Q: The target is a leucine-rich repeat-containing protein from Paenibacillaceae: MLGQLVNLRTLELEEVSLSNLEFLRNCPNLQRVKLKDSSIQDASALAMLESLHSLELSGCPNLGKLEELGKSASLRKITASFAQFALLKDRFDRKIDFSTITGSMTDEEDEIWYAYLKS

The starting nanobody, numbered sequentially along its chain, is: QVQLVESGGGLAKPGGSLRLSCVATGTDLLILLGGWYRQAPGKDRELVAEISLDGTANYADSVKGRFTISRDDAKNAVYLQMSDLKSEDTAVYYCNIMALPFSGTRARSGDYWGQGTRVTVSS

Modelled complex:
């Protein structure tokens, strides 16, 4: 059963409430993860995925330990809210594609975001 | 397609025990969160117990110390051991699982509900 999870490349979680994502240890080849309308107390296992390229977050204001994503060597693209962008933007040793922000931004937030995109 | 098969309900006397079973069938899957809800006539559905993938369980205050939720991932099953039953436990019990069915390279979570099993506690 768990050996079949090694083949997963894409995972979508919608409307889940979980304490952690430790089951991802069984999915080492994931490349794309989408979280929608979900709450996770400890999301740090996402940082341990060796092949994770893109992460899409929508409707997920309660993702704990999301700052640990900075430890990921593989992430290149993140779709997130402005608050999550602000948390993450300076935590990587490389520029991350944050070209899509979910939800609304104030004028001040929009200026911060555009400055990042231009840099 | 994921289907939930519930069993183990029925009649019990006060102080008795019943064991509810919920088995997910139809495809390969991982249970992310399993739970039991109950609904007595004329009342809202309420959470009784839930168990996460790492084995952590949460219980309604009204059943703490009397009910135990467990899971068997080899059988894709979630169980509710009900002990020291009371008349207030009389209800239809519903299995609920948040599961991750998988096929090929993609998986998408889903929320699944059983049809319900009646539990009646009467002297």
């Amino acid at each position: 059963m768990l050996g079949q999870l090694v083949n997963l490349r894409t995972l979508e979680l919608e409307e889940v409430s979980l304490s952690n994502l430790e089951f991802l240890r069984n999915c080492p080849n994931l490349q794309r993860v989408k979280l929608k309308d979900s709450s996770i107390q400890d999301a740090s296992a996402l940082a341990m995925l060796e092949s994770l390229h893109s992460l899409e977050l929508s409707g997920c204001p309660n993702l704990g330990k999301l700052e640990e994503l900075g430890k990921s060597a593989s992430l290149r693209k993140i779709t997130a809210s402005f608050a999550q962008f602000a948390l993450l933007k300076d935590r990587f040793d490389r520029k991350i594609d944050f070209s899509t922000i979910t939800g609304s931004m104030t004028d001040e937030e929009d200026e911060i975001w555009y400055a990042y995109l231009k840099s | 397609q994921v289907q939930l098969v519930e069993s183990g309900g029925g009649l019990a006397k006060p102080g008795g025990s019943l064991r509810l079973s919920c088995v997910a069938t139809g495809t390969d899957l991982l249970i992310l969160l399993g739970g039991w809800y109950r609904q007595a006539p004329g009342k809202d559905r309420e959470l009784v117990a839930e168990i996460s993938l790492d084995g952590t369980a949460n219980y309604a205050d009204s059943v703490k110390g009397r009910f135990t939720i467990s899971r068997d991932d080899a059988k894709n099953a979630v169980y509710l051991q009900m002990s020291d039953l009371k008349s207030e436990d009389t209800a239809v019990y519903y299995c609920n699982i948040m599961a991750l069915p998988f096929s090929g390279t993609r998986a998408r979570s889903g929320d699944y509900w059983g049809q319900g099993t009646r539990v009646t506690v009467s002297s």

All structures and outcomes here come from computed predictions, not measurements.

How would you tag the variant with L100→I and A107→K: better, worse or tie?

A: Far worse, as predicted. In the starting binder's CDR3 loop, L100 rests on target L11, while A107 touches target L8 and pairs backbones with T10 and E12. The variant cannot be placed reliably; perhaps lysine is too long for alanine's place. The start remains the baseline.

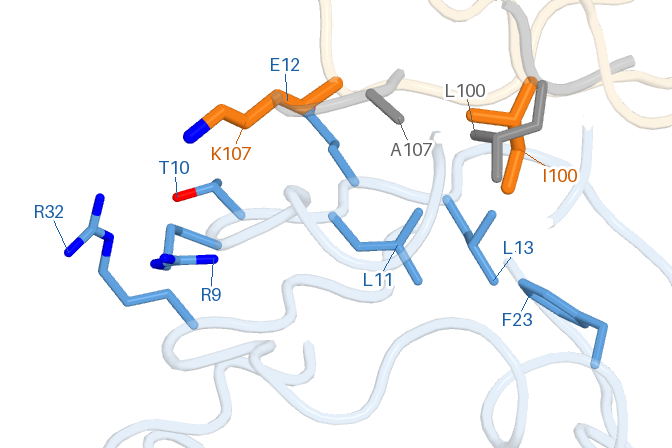
L100→I and A107→K are overlaid on the earlier pose near target T10, L11 and E12, with old side chains gray, new ones orange and target residues blue. Throughout, dashed lines are the polar contacts of just the one model drawn; the discussion ignores those that don't recur across predictions.

Q: Is L32→I with T105→S a gain or a loss for binding?

A: A predicted wash, so the baseline stays. Binder residue 32 trades target F23 for L18. Binder S105 keeps threonine's backbone hydrogen bonds to target R9 and T10, which plausibly need no help from the missing methyl group.

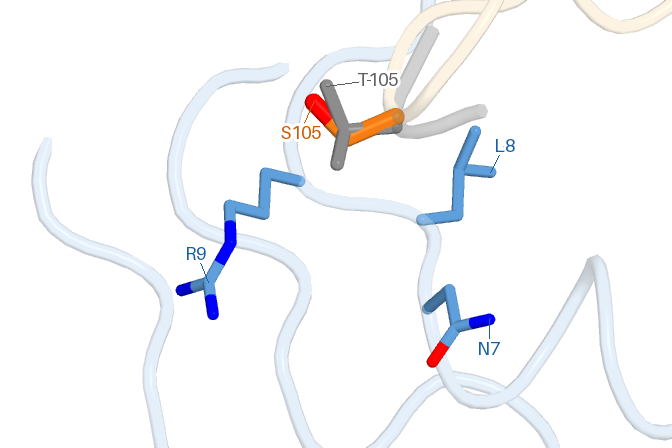
T105→S is shown beside target N7, L8 and R9.

Q: Should the F102→I variant bind worse than the baseline?

A: No, it is expected to bind better, and becomes the baseline. Both side chains lie against target Q4 and L5, and binder D28 now touches that Q4 too. Isoleucine stays hydrophobic but is smaller than the ring, so it may fit more comfortably.

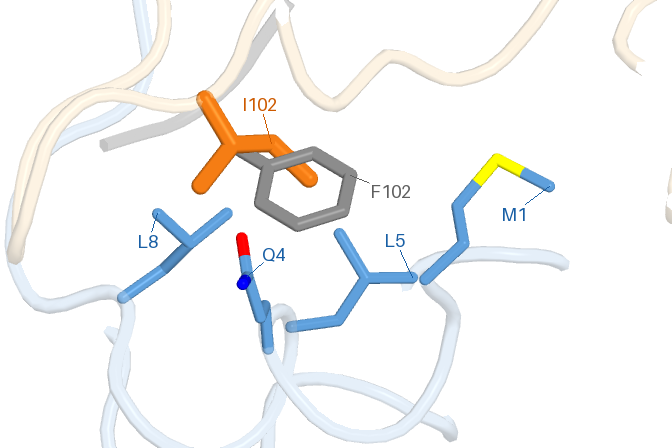
F102→I is shown beside target Q4 and L5.

Q: Will the target be bound less tightly after L30→I and I102→H?

A: Yes, far less tightly in the prediction. Binder residue 30 leaves target F23 for L2 and L5, while the more polar binder H102 keeps target L5 but loses Q4. Either loss could matter, and new polar contacts elsewhere do not appear to compensate.

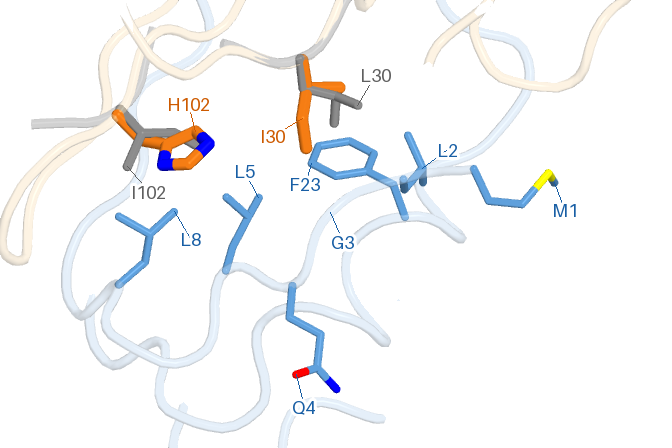
L30→I and I102→H are shown with target L2, Q4, L5 and F23.

Q: Better, worse or tie for M98→Y with S109→M?

A: Predicted to be far worse. Binder Y98 still meets target V16. Binder M109 reaches target F23 but loses serine's hydrogen bond to the target E14 backbone, and binder L30 and L53 come off that F23. The added bulk may disturb the surrounding packing.

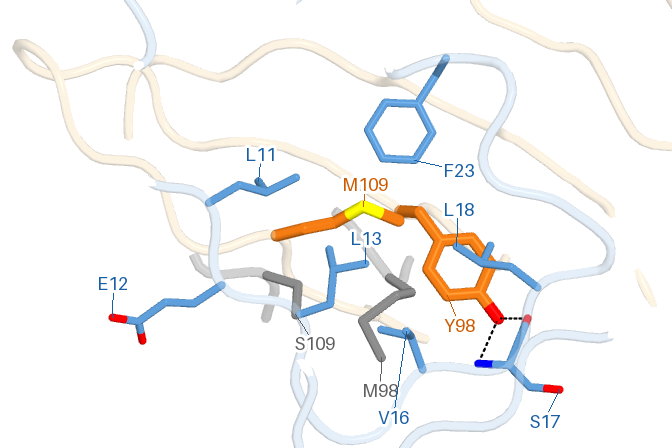
M98→Y and S109→M are shown with target L13, V16 and F23.

Q: Is L30→W with G104→E a gain or a loss?

A: A modelled loss. The tryptophan lies on target L2 and L5 instead of F23, while binder residue 104 only grazes target N7 and L8 either way. Leaving F23 is a plausible cost, though replacing a flexible glycine could also hurt.

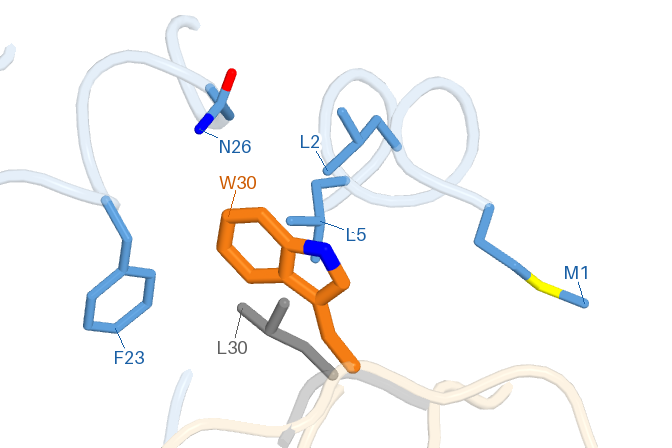
L30→W is shown with target L2, L5 and F23.

Q: Should L30→M alone bind worse than the baseline?

A: No, it is expected to bind about the same, and is not kept. Methionine retains leucine's contact with target F23 and adds L5, suggesting that a flexible hydrophobic chain can do the same job.

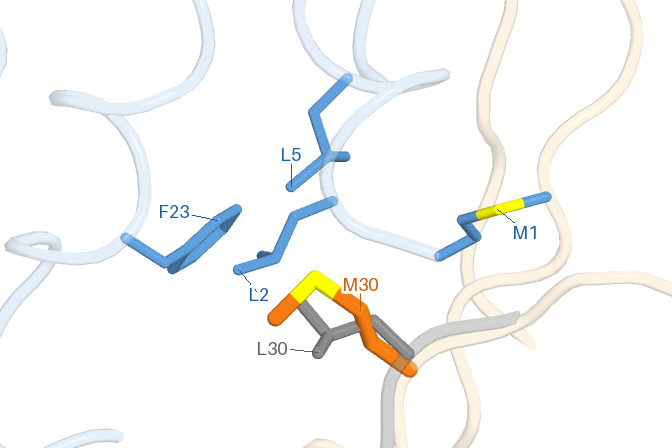
L30→M is shown with target L5 and F23.

Q: Will the target be held less tightly after A107→R and R108→K?

A: Yes, far less tightly by prediction. In the baseline, binder A107 sits against target L8, and binder R108 forms salt bridges with target E12 and E14. No dependable pose emerges for the variant. Lysine preserves the charge, so crowding at 107 is a reasonable suspicion, but the changes are not separated.

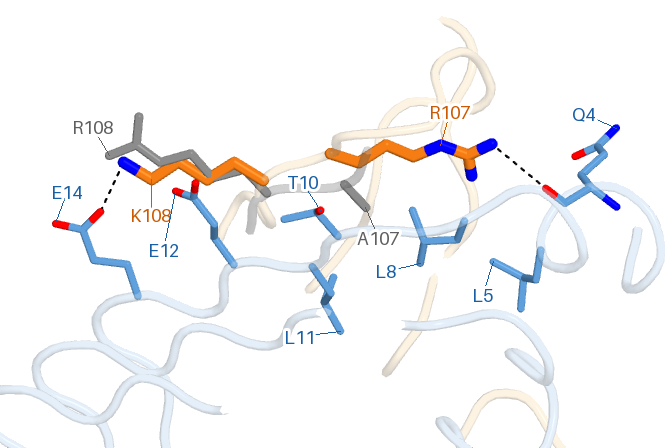
A107→R and R108→K are shown with target L8, E12 and E14.

Q: Which tag fits I102→W with A107→H?

A: Far worse, as computed. Large rings replace binder I102, which meets target Q4 and L5, and binder A107, which meets target L8. Either might be too bulky, but the pose is too uncertain to reveal new contacts.

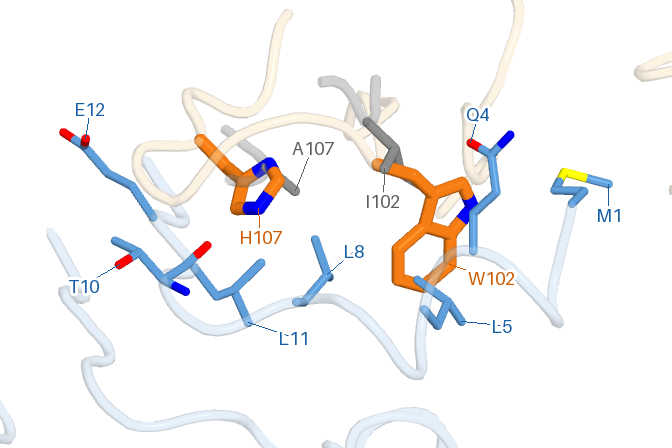
I102→W and A107→H are overlaid on the earlier pose near target Q4, L5 and L8.

Q: Gain or loss for L29→W with S109→Q?

A: A large predicted loss. Binder residue 29 hardly reaches target M1 before or after. Binder Q109 keeps serine's bonding pattern and adds packing on target E14 and V16, while binder D28 loses its packing on target Q4. These contacts do not readily explain so large a drop.

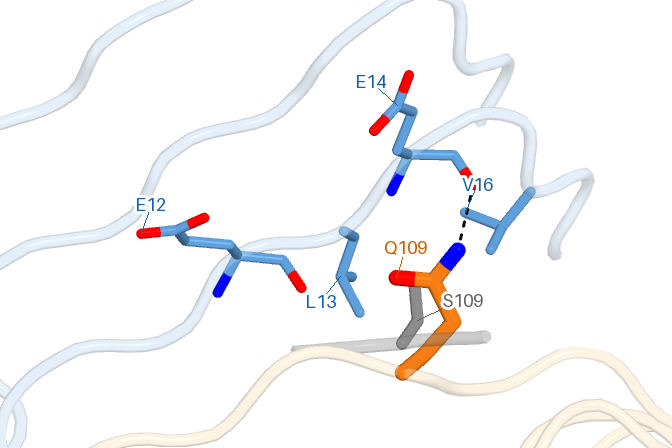
S109→Q is shown with target E12, L13, E14 and V16.

Q: Should L33→N with D54→E bind worse than the baseline?

A: No, it is predicted to bind better, and both changes join the baseline. Binder D54 only brushes target N20 in the previous baseline, whereas E54 hydrogen-bonds to it, plausibly through its longer reach. Binder residue 33 has no stable target contact in either form, but may contribute indirectly.

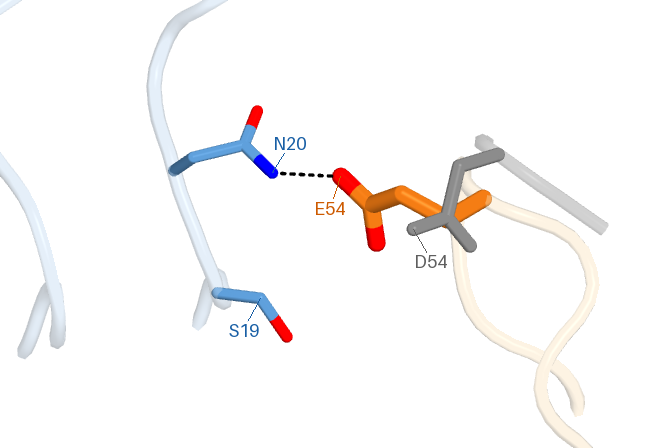
D54→E is shown beside target S19 and N20.

Q: Will the target be bound less tightly after L29→F?

A: Yes, less tightly as modelled. Both side chains merely skim target M1, so the contacts leave this loss unexplained.

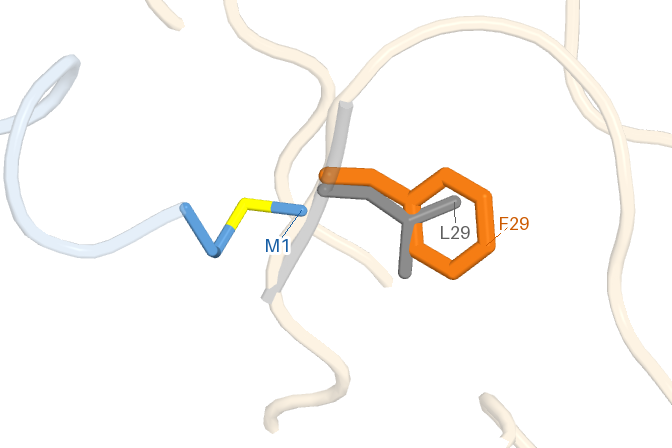
L29→F is shown beside target M1.

Q: Better, worse or tie for M98→L with G110→S?

A: Worse, in the prediction. Binder residue 98 still rests on target V16, and binder residue 110 has no lasting contact either way. The contacts offer no clear cause; leucine's branching or the loss of glycine's flexibility might matter.

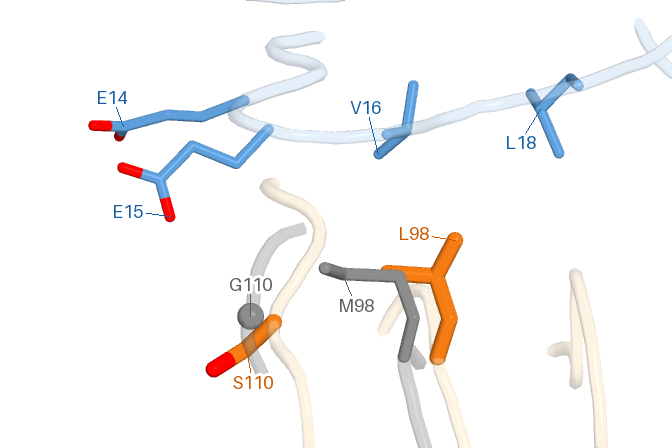
M98→L and G110→S are shown with target E14, E15, V16 and L18.

Q: Is T56→G a gain or a loss?

A: Neither, by prediction, so threonine stays. This binder position makes no steady contact with the target before or after, which may be why its side chain matters little.

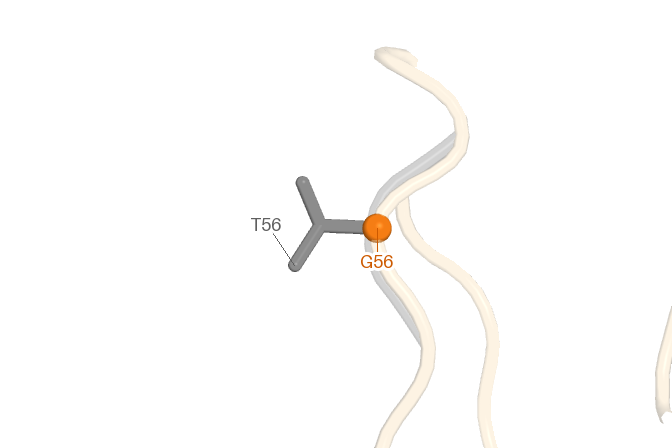
T56→G is shown with no target residue close enough to draw.

Q: Should D28→V with T105→V bind worse than the baseline?

A: Yes, far worse is expected. Binder V28 loses aspartate's hydrogen bond and packing with target Q4. The pose shifts: binder residue 105 pairs backbones with target E12 instead of R9 and T10, and binder L53, M98 and L100 lose their usual hydrophobic partners. Removing either polar side chain may unsettle the alignment.

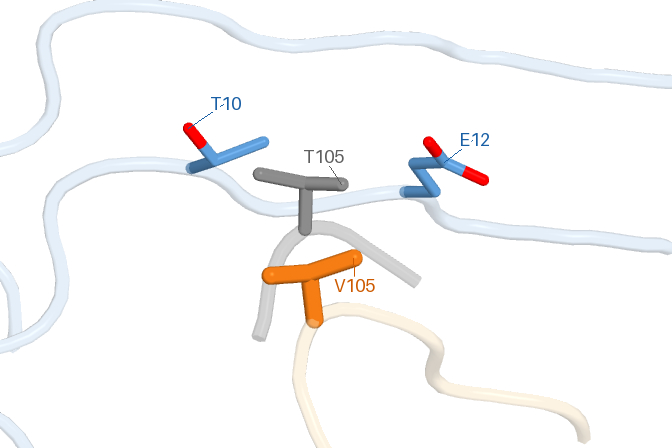
T105→V is shown near target T10 and E12, with the old binder overlaid on the new pose.

Q: Will the target be held less tightly after A107→I?

A: Yes, less tightly as computed. Isoleucine keeps alanine's backbone bonds and touches target L11 as well as L8, but binder D28 loses its packing on target Q4. Extra bulk here may strain the fit even while adding contact.

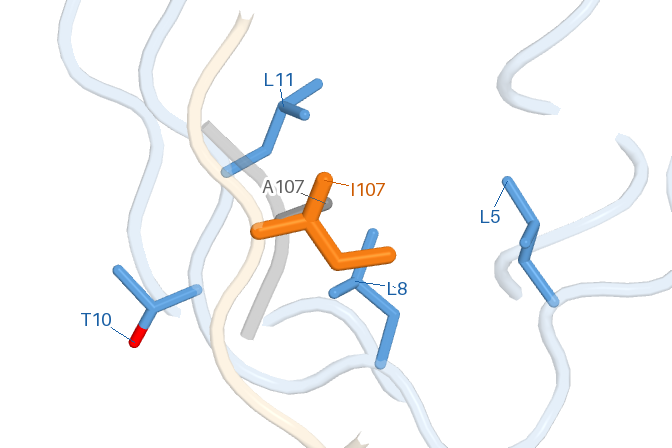
A107→I is shown with target L8, T10 and L11.

Q: Which design is best overall?

A: The one carrying F102→I, L33→N and D54→E, predicted to bind better than the start and with a confidently modelled interface: QVQLVESGGGLAKPGGSLRLSCVATGTDLLILNGGWYRQAPGKDRELVAEISLEGTANYADSVKGRFTISRDDAKNAVYLQMSDLKSEDTAVYYCNIMALPISGTRARSGDYWGQGTRVTVSS

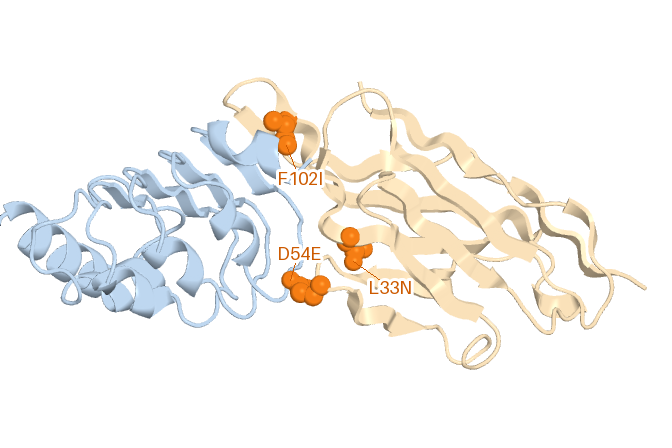
The final complex is shown with the target pale blue, the binder pale orange and side chains that differ from the start as orange spheres.

Q: What does this target want from a binder?

A: The predictions favor a CDR3 whose residues 105, 107 and 109 pair backbones with target R9, T10 and E12. Small binder side chains suit this stretch: threonine or serine at 105, alanine at 107 and serine at 109. Binder R108 supplies a positive charge for target E12.

Around it, they favor moderately sized hydrophobic binder residues: leucine or methionine at 30 and L53 on target F23, M98 on target V16, L100 on target L11, and I102 on target Q4 and L5. Binder D28 and E54 add hydrogen bonds to target Q4 and N20, respectively.

They argue against enlarging binder A107 or putting an aromatic ring at 29. With less certainty, since these changes come in pairs, they also disfavor longer side chains at 109, histidine or tryptophan at 102, valines at 28 and 105, and replacements at 30 that abandon target F23.